Student: The target is acyl carrier protein from Eubacteriales: MKEKILRLIEEILQVPEGRVTENTLMEELEEWDSVAQVMIIGELESRLGVRVDLEAAMEMRGAGDVLAAAGVSL

The starting antibody Fv, numbered sequentially along each chain, is: VH: EVQLVESGGGLVQPGGSLRLSCAASGFTISDSIMHWVRQAPGKGLEWVASILARKGRTYYADSVKGRFTISADTSKNTAYLQMNSLRAEDTAVYYCARQEYFSPIPGFQYWGQGTLVTVSS VL: DIQMTQSPSSLSASVGDRVTITCRASQSISSFLAWYQQKPGKAPKLLIYSASSLQSGVPSRFSGSRSGTDFTLTISSLQPEDFATYYCQQGYNLPYTFGQGTKVEIK

Backbone model:
């Protein structure tokens, strides 16, 4: 699950495999804007069946938060 | 108080150019995604372009790609829409709208009053 | 592109009636849907965001719901000031797209 989510983020951001880790922050990547963030959250639901509630989505700052919202232990 | 004021609309011949401005107050546009949405007389709403003003990433509708350029001047807290090679079908009221930058909330909370662009011989 | 099919195109109703407007997305958009109200000569006003969340300052008679790719705006008791055209908008993927609008007229 953890690897699937990190790979999904990288796919949407169009960055190389391995660039996004659980410690990567949204502000560290130019590609990780709010347009991309909406797509990441939506694709979590459509591809992986992961529903992210609105409050969690608004508080996200990086990949660790995405993983936590999906119930993945860090 | 958040305000958006569009300007620069007018009458122009086909093939002409106009530059629209969206002056923002009550917030900093670098913390925003700025949008242009247009509405032809008696018709519905059409998204035209967006800019993520902090980093300058831009997005366009296919109907305007290559002809319109969205930009932002964060020092003036103003977004722009440069419209070139105008066509009759570009005739519309042009609204600018604001969305918060890191918000996954769909929808534009703040809109300007709109500025009319008429493209006619 | 994601197409938003809105129905009906227009309706007439009496003050106090329950009004329902629907919007169907051509593919999954999660809950990334907004509803707007627009009165003649005015800019659109955001009513509902994230399919069902009421925007600040919007009367509680407005509500939104989602069932799969079908979205509904409900006005529980229509008021005279609710004369307007209503639009849905998906904010899931570019290009952002709107439904064609529903004009609400009072009988």
């Amino acid at each position: 699950m953890k690897e699937k989510i990190l790979r999904l983020i990288e796919e949407i951001l169009q960055v190389p495999e391995g660039r996004v880790t659980e410690n990567t922050l949204m502000e560290e990547l130019e590609e990780w804007d709010s347009v991309a963030q909406v797509m990441i959250i939506g694709e979590l639901e459509s591809r992986l069946g992961v529903r992210v509630d609105l409050e969690a989505a608004m508080e996200m700052r990086g990949a660790g938060d995405v993983l936590a919202a999906a119930g993945v232990s860090l | 108080e958040v305000q958006l004021v569009e300007s620069g609309g007018g009458l122009v011949q086909p093939g002409g150019s106009l530059r629209l401005s969206c002056a923002a107050s009550g917030f900093t546009i670098s913390d925003s995604i700025m949008h242009w949405v247009r509405q032809a007389p008696g018709k519905g709403l059409e998204w035209v372009a967006s800019i993520l003003a902090r980093k300058g990433r831009t997005y366009y509708a296919d109907s305007v790609k290559g002809r319109f350029t969205i930009s932002a001047d964060t020092s003036k807290n103003t977004a722009y829409l440069q419209m070139n090679s105008l066509r009759a079908e570009d005739t519309a009221v042009y609204y600018c709208a604001r969305q918060e930058y890191f918000s996954p909330i769909p929808g534009f909370q703040y809109w300007g009053q709109g500025t009319l662009v008429t493209v006619s011989s | 592109d994601i197409q938003m099919t809105q129905s009906p195109s227009s309706l007439s109703a009496s003050v106090g009636d329950r009004v329902t407007i629907t919007c169907r997305a051509s593919q999954s958009i999660s809950s990334f849907l907004a509803w707007y109200q627009q009165k003649p000569g005015k800019a659109p006003k955001l009513l509902i965001y994230s399919a069902s969340s009421l925007q600040s300052g919007v009367p509680s008679r407005f509500s939104g719901s989602r069932s799969g790719t079908d979205f509904t705006l409900t006005i529980s008791s229509l008021q005279p000031e609710d004369f307007a055209t209503y639009y849905c908008q998906q904010g899931y993927n570019l290009p952002y797209t709107f439904g064609q609008g529903t004009k609400v007229e009072i009988k």

Every structure and binding outcome here is computed rather than measured.

The first trial changes heavy-chain tyrosine 101 to serine and phenylalanine 102 to arginine, in a design with no reliable pose. Is binding predicted to strengthen or weaken?

Tutor: Neither; predicted binding stays about the same. The pose remains uncertain, and the starting design stays the current lead.

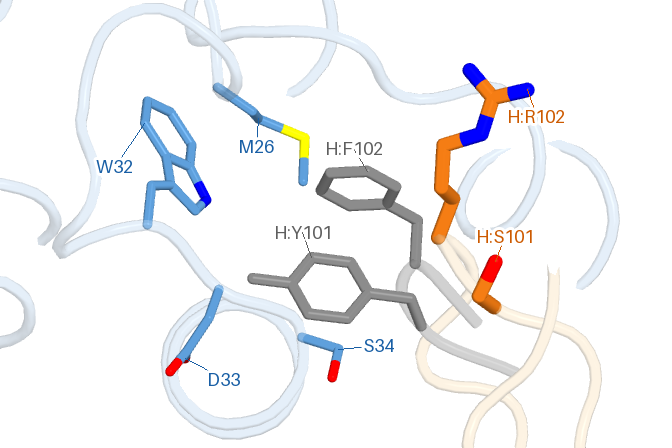
Heavy-chain tyrosine 101 to serine and phenylalanine 102 to arginine, with old side chains gray, new ones orange, and target Met26, Trp32, Asp33 and Ser34 blue. These views use one predicted model apiece and draw its polar contacts as dashes; the description keeps to bonds found in a majority of the models.

Student: Is heavy-chain lysine 55 to tyrosine, where no contacts are established, bad news for binding?

Tutor: Yes, the prediction is worse. Neither version docks convincingly, so contacts cannot say why.

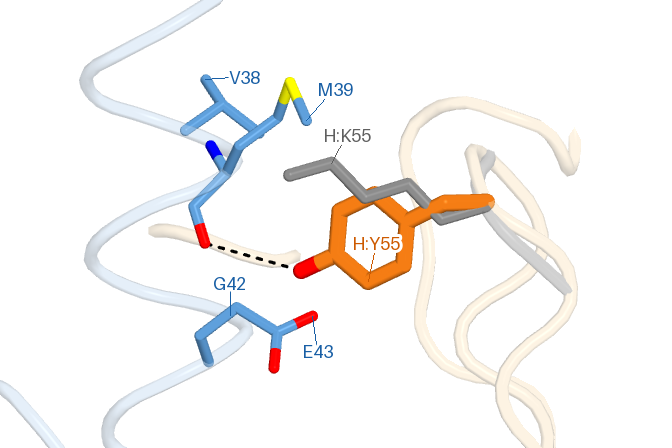
Heavy-chain lysine 55 to tyrosine, the old binder overlaid on the new pose, with target Val38, Met39, Gly42 and Glu43.

Student: What would you expect from light-chain serine 53 to asparagine, also without known contacts?

Tutor: Stronger predicted binding, making this the current lead. A credible pose appears, though Asn53 only grazes target Leu54, which hardly explains the gain.

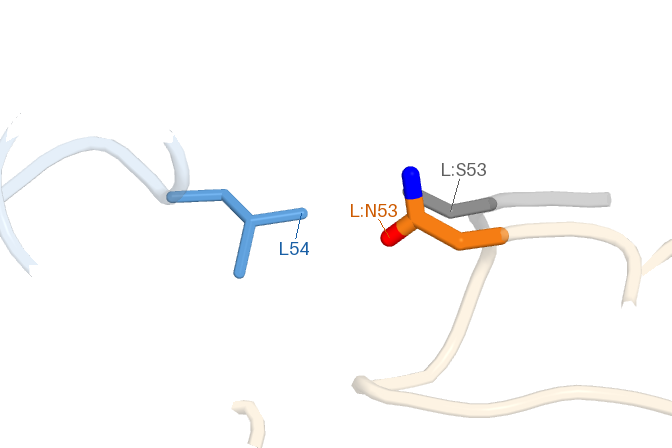
Light-chain serine 53 to asparagine, with target Leu54.

Student: Light-chain Tyr92 rests against target Gly42 and Glu43, hydrogen-bonding to the latter. Suppose we change tyrosine 92 to phenylalanine?

Tutor: Predicted binding weakens, and the pose becomes uncertain. Phenylalanine lacks only the hydroxyl, so the bond to Glu43 probably matters.

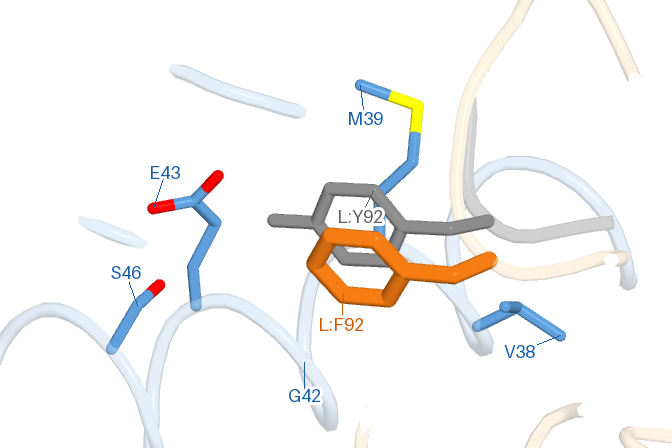
Light-chain tyrosine 92 to phenylalanine, with target Gly42, Glu43 and neighbors.

Student: Light-chain Phe32 lies against target Val38 and Ile41. Does phenylalanine 32 to alanine beat the current lead?

Tutor: No, it is predicted to bind more poorly, without a dependable pose. A methyl group presumably cannot cover that hydrophobic helix surface as the ring does.

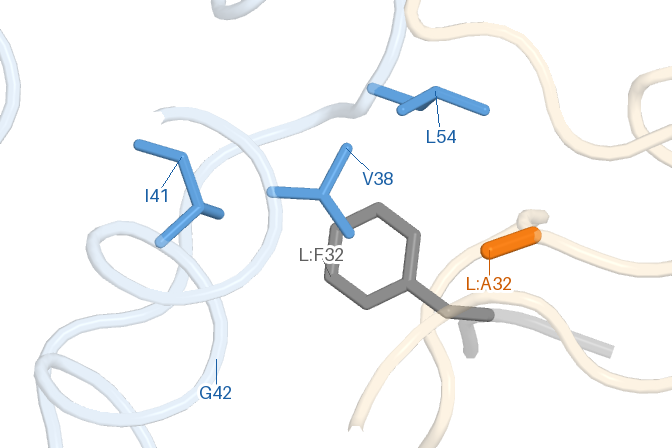
Light-chain phenylalanine 32 to alanine, with target Val38, Ile41, Gly42 and Leu54.

Student: Take heavy-chain proline 106 to leucine with light-chain glycine 91 to asparagine. The proline has no consistent contact, and the glycine brushes target Val38. Stronger or weaker?

Tutor: Predicted to be much stronger, so both substitutions enter the current lead. Leu106 meets target Met58, while Asn91 still only brushes Val38. Heavy-chain Ile33 and Leu52 gain packing against target Ser34 and Val35 respectively, and heavy-chain Arg54 forms a salt bridge with target Glu27. The whole interface seems better seated, but neither substitution can be credited alone.

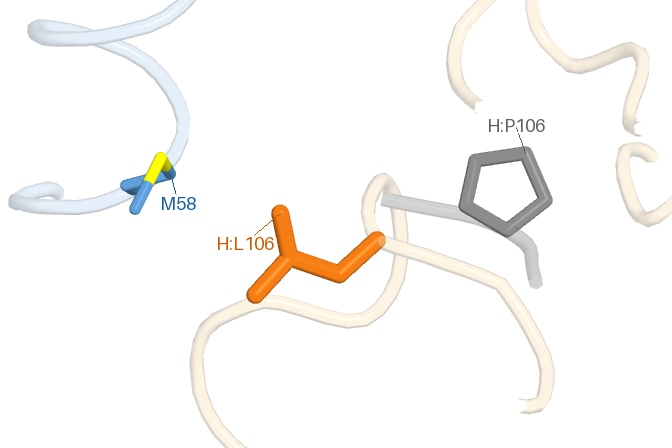
Heavy-chain proline 106 to leucine, the old binder overlaid on the new pose, with target Met58.

Student: In CDR-H3, heavy-chain Tyr101 packs against target Asp33 and Ser34, with a backbone hydrogen bond to Ser34, and Ile105 contacts target Leu54. Is tyrosine 101 to asparagine plus isoleucine 105 to leucine bad news?

Tutor: Yes, predicted binding falls sharply, and no reliable pose remains. Losing the ring or reshaping the contact with Leu54 could be responsible.

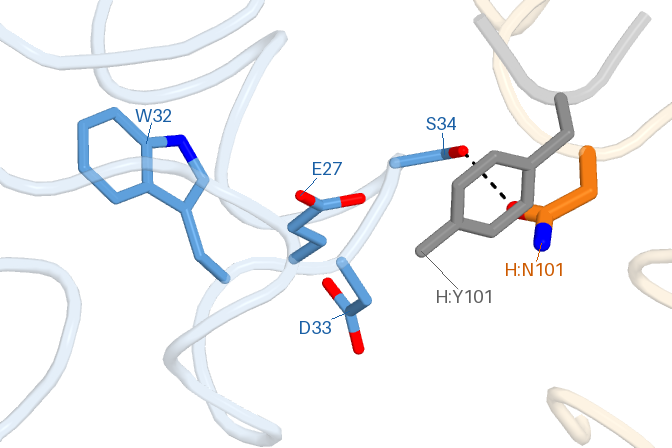
Heavy-chain tyrosine 101 to asparagine, with target Glu27, Trp32, Asp33 and Ser34.

Student: Heavy-chain Phe102 touches target Met26 and Arg61. What should phenylalanine 102 to leucine do?

Tutor: It is expected to weaken binding. Leucine keeps Arg61 but loses Met26. Heavy-chain Pro104 gains target Ser34, but heavy-chain Lys55 loses its hydrogen bond to the Met26 backbone, and Tyr101 its packing against target Asp33. The larger ring may help position these neighbors.

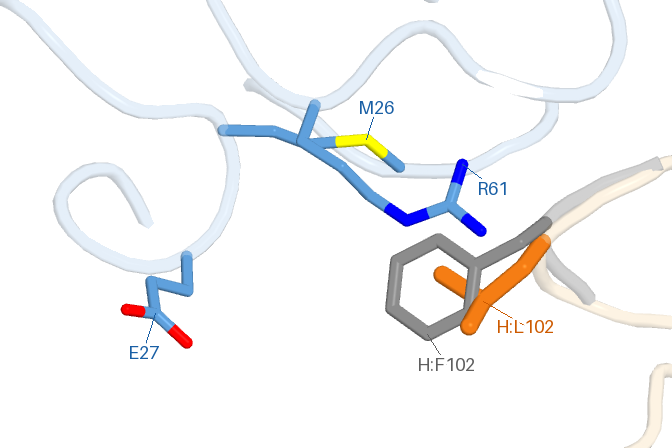
Heavy-chain phenylalanine 102 to leucine, with target Met26, Glu27 and Arg61.

Student: Light-chain Asn53 still grazes target Leu54. Suppose we revert asparagine 53 to serine?

Tutor: Little change is predicted, so the current lead keeps asparagine. Serine grazes Leu54 too, while heavy-chain Ser103 gains a hydrogen bond to the target Met58 backbone and light-chain Tyr92 reaches target Val38. Asparagine's earlier advantage apparently fades in this better-seated design.

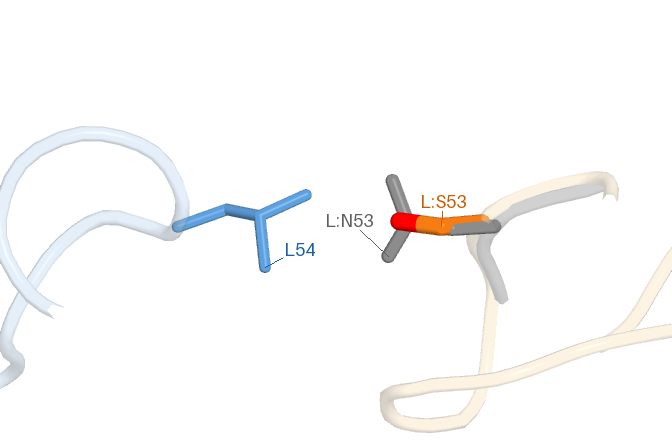
Light-chain asparagine 53 to serine, with target Leu54.

Student: Light-chain Asn91 only skims target Val38. Does asparagine 91 to isoleucine make a better binder?

Tutor: Yes, it is predicted to, and it becomes the current lead. Isoleucine also just skims Val38, but heavy-chain Pro104 gains packing against target Ser34, and heavy-chain Ile105 against target Met58. The hydrophobic side chain may act indirectly, by supporting CDR-H3.

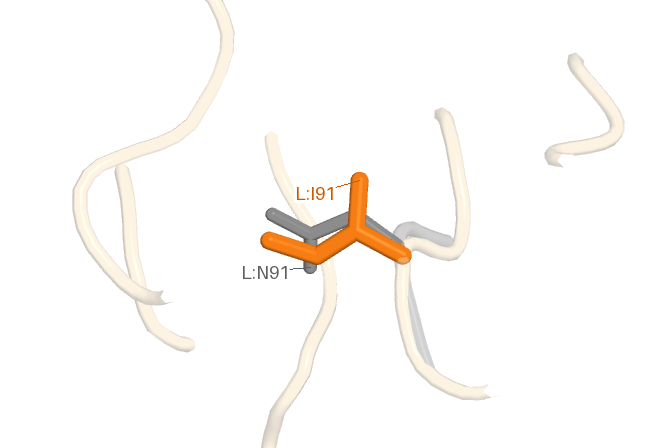
Light-chain asparagine 91 to isoleucine, with no target residue close enough to draw.

Student: Heavy-chain Tyr101 retains its contacts with target Asp33 and Ser34. Does tyrosine 101 to leucine strengthen or weaken binding?

Tutor: It is predicted to weaken it greatly. The backbone hydrogen bond to Ser34 survives, but the packing goes. Heavy-chain Ile33, Leu52 and Lys55 also lose contacts with target Ser34, Val35 and Met26 respectively. Once the pose is established, the broad ring seems to brace this region.

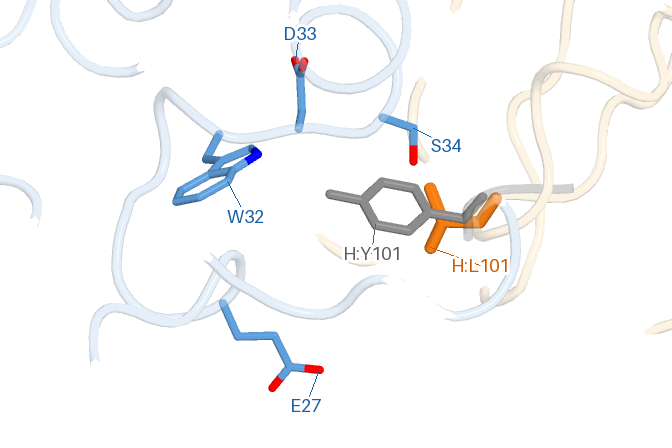
Heavy-chain tyrosine 101 to leucine, with target Glu27, Trp32, Asp33 and Ser34.

Student: Heavy-chain Pro104 sits against target Ser34 and Val38. Is proline 104 to methionine bad news?

Tutor: Yes, predicted binding is far poorer. Methionine keeps both contacts and adds target Val35, yet heavy-chain Tyr101 loses its packing against Ser34, and Ser103 against target Met58. Proline's rigidity probably holds the loop in shape, which outweighs an extra contact.

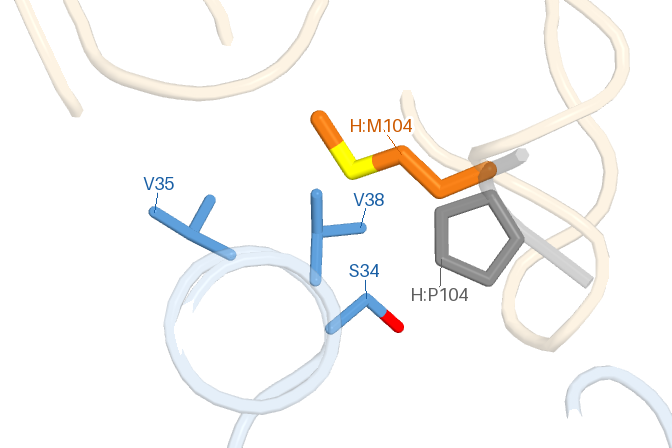
Heavy-chain proline 104 to methionine, with target Ser34, Val35 and Val38.

Student: Heavy-chain Arg57, in CDR-H2, packs against target Asp33 and forms a salt bridge with it. What do you expect from arginine 57 to tyrosine?

Tutor: Much weaker predicted binding, with no trustworthy pose. A neutral ring likely cannot replace the charge pairing on this acidic loop.

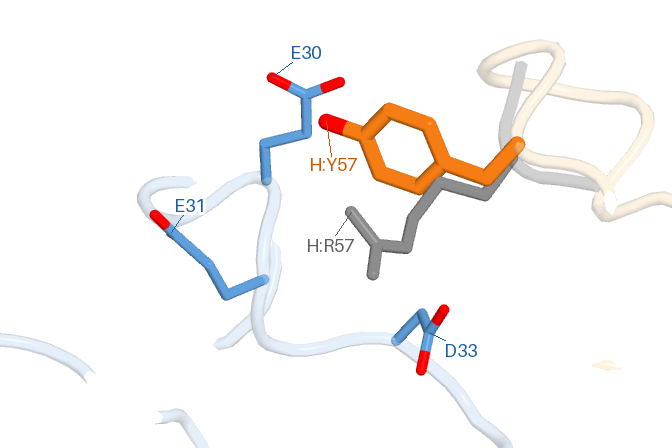
Heavy-chain arginine 57 to tyrosine, the variant overlaid on the earlier pose, with target Glu30, Glu31 and Asp33.

Student: Light-chain Ser30 hydrogen-bonds to target Glu45. Suppose we change serine 30 to aspartate?

Tutor: Predicted binding drops steeply. Aspartate touches target Gly42, but the hydrogen bond is gone and its negative charge sits near Glu45, so repulsion is the likely cause.

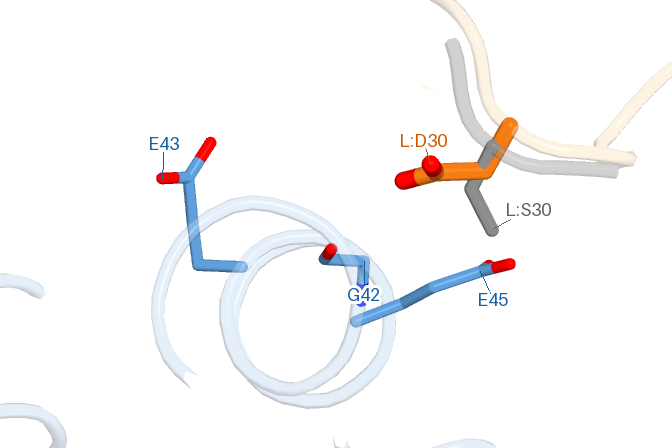
Light-chain serine 30 to aspartate, with target Gly42, Glu43 and Glu45.

Student: Heavy-chain Lys55 hydrogen-bonds to the backbone of target Met26, Leu29 and Trp32, and lies against Glu30 and Asp33. Does lysine 55 to aspartate improve on the current lead?

Tutor: No, it is predicted to be far worse, and the pose becomes uncertain. Lysine's amino group suits backbone carbonyls in an acidic loop. Aspartate, like tyrosine earlier, lacks that group, and probably adds repulsion.

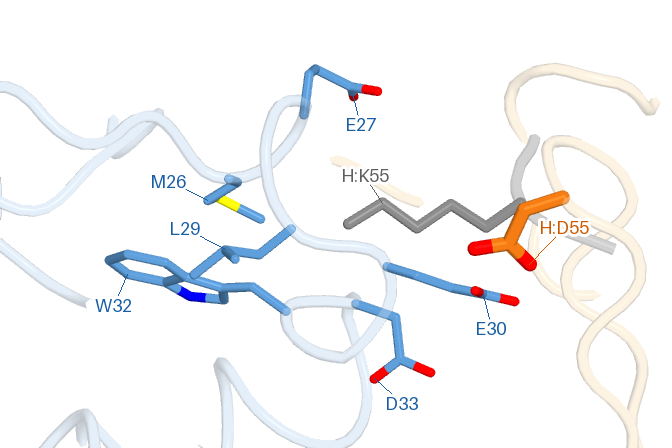
Heavy-chain lysine 55 to aspartate, the variant overlaid on the earlier pose, with target Met26, Leu29, Glu30, Trp32 and Asp33.

Student: Heavy-chain Phe102 now contacts target Arg61, while light-chain Tyr92 touches target Gly42 and hydrogen-bonds to Glu43. Does phenylalanine 102 to proline with tyrosine 92 to phenylalanine strengthen or weaken binding?

Tutor: The pair is predicted to weaken it severely, leaving no convincing pose. Separate substitutions at both positions were unfavorable earlier, so both may contribute.

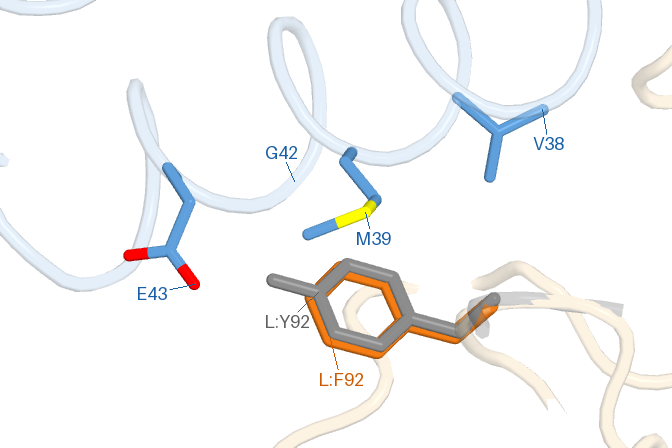
Light-chain tyrosine 92 to phenylalanine, with target Val38, Met39, Gly42 and Glu43.

Student: Which design is best overall?

Tutor: The one carrying heavy-chain Leu106 and light-chain Asn53 and Ile91: VH: EVQLVESGGGLVQPGGSLRLSCAASGFTISDSIMHWVRQAPGKGLEWVASILARKGRTYYADSVKGRFTISADTSKNTAYLQMNSLRAEDTAVYYCARQEYFSPILGFQYWGQGTLVTVSS VL: DIQMTQSPSSLSASVGDRVTITCRASQSISSFLAWYQQKPGKAPKLLIYSASNLQSGVPSRFSGSRSGTDFTLTISSLQPEDFATYYCQQIYNLPYTFGQGTKVEIK

It has a confident modelled interface and far better predicted binding than the start. None of those three residues is among its main contacts, so their benefit may be largely indirect.

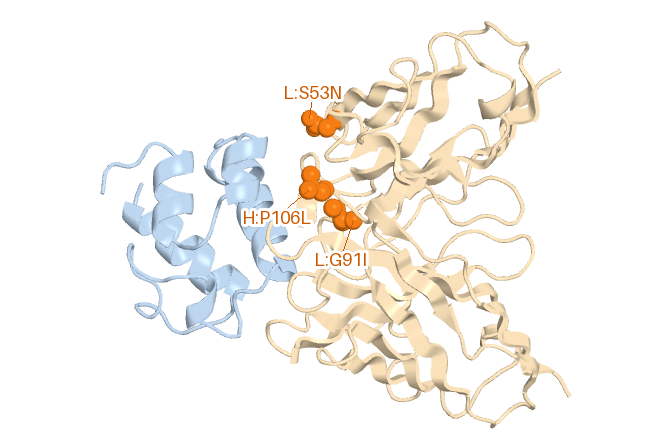
The final complex, target pale blue and binder pale orange, with side chains that differ from the start as orange spheres.

Student: What does this target want from a binder?

Tutor: The predictions favor positive charges and hydrogen-bond donors facing its acidic residues. Heavy-chain Lys55 engages the target's loop backbone, while Arg54 and Arg57 pair with target Glu27 and Asp33. Light-chain Ser30 and Arg66 meet target Glu45, and the light-chain Tyr92 hydroxyl meets target Glu43.

They also favor well-fitting rings and hydrophobic side chains: light-chain Phe32 on target Val38 and Ile41, heavy-chain Tyr101 on target Asp33 and Ser34, heavy-chain Phe102 on target Arg61, and heavy-chain Ile105 on target Leu54 and Met58. Rigid heavy-chain Pro104 and hydrophobic light-chain Ile91 appear to support that fit.

They argue against putting negative charge beside the target's acidic residues, removing the groups that bond to them, shrinking the contacting rings, or trading loop rigidity for extra reach.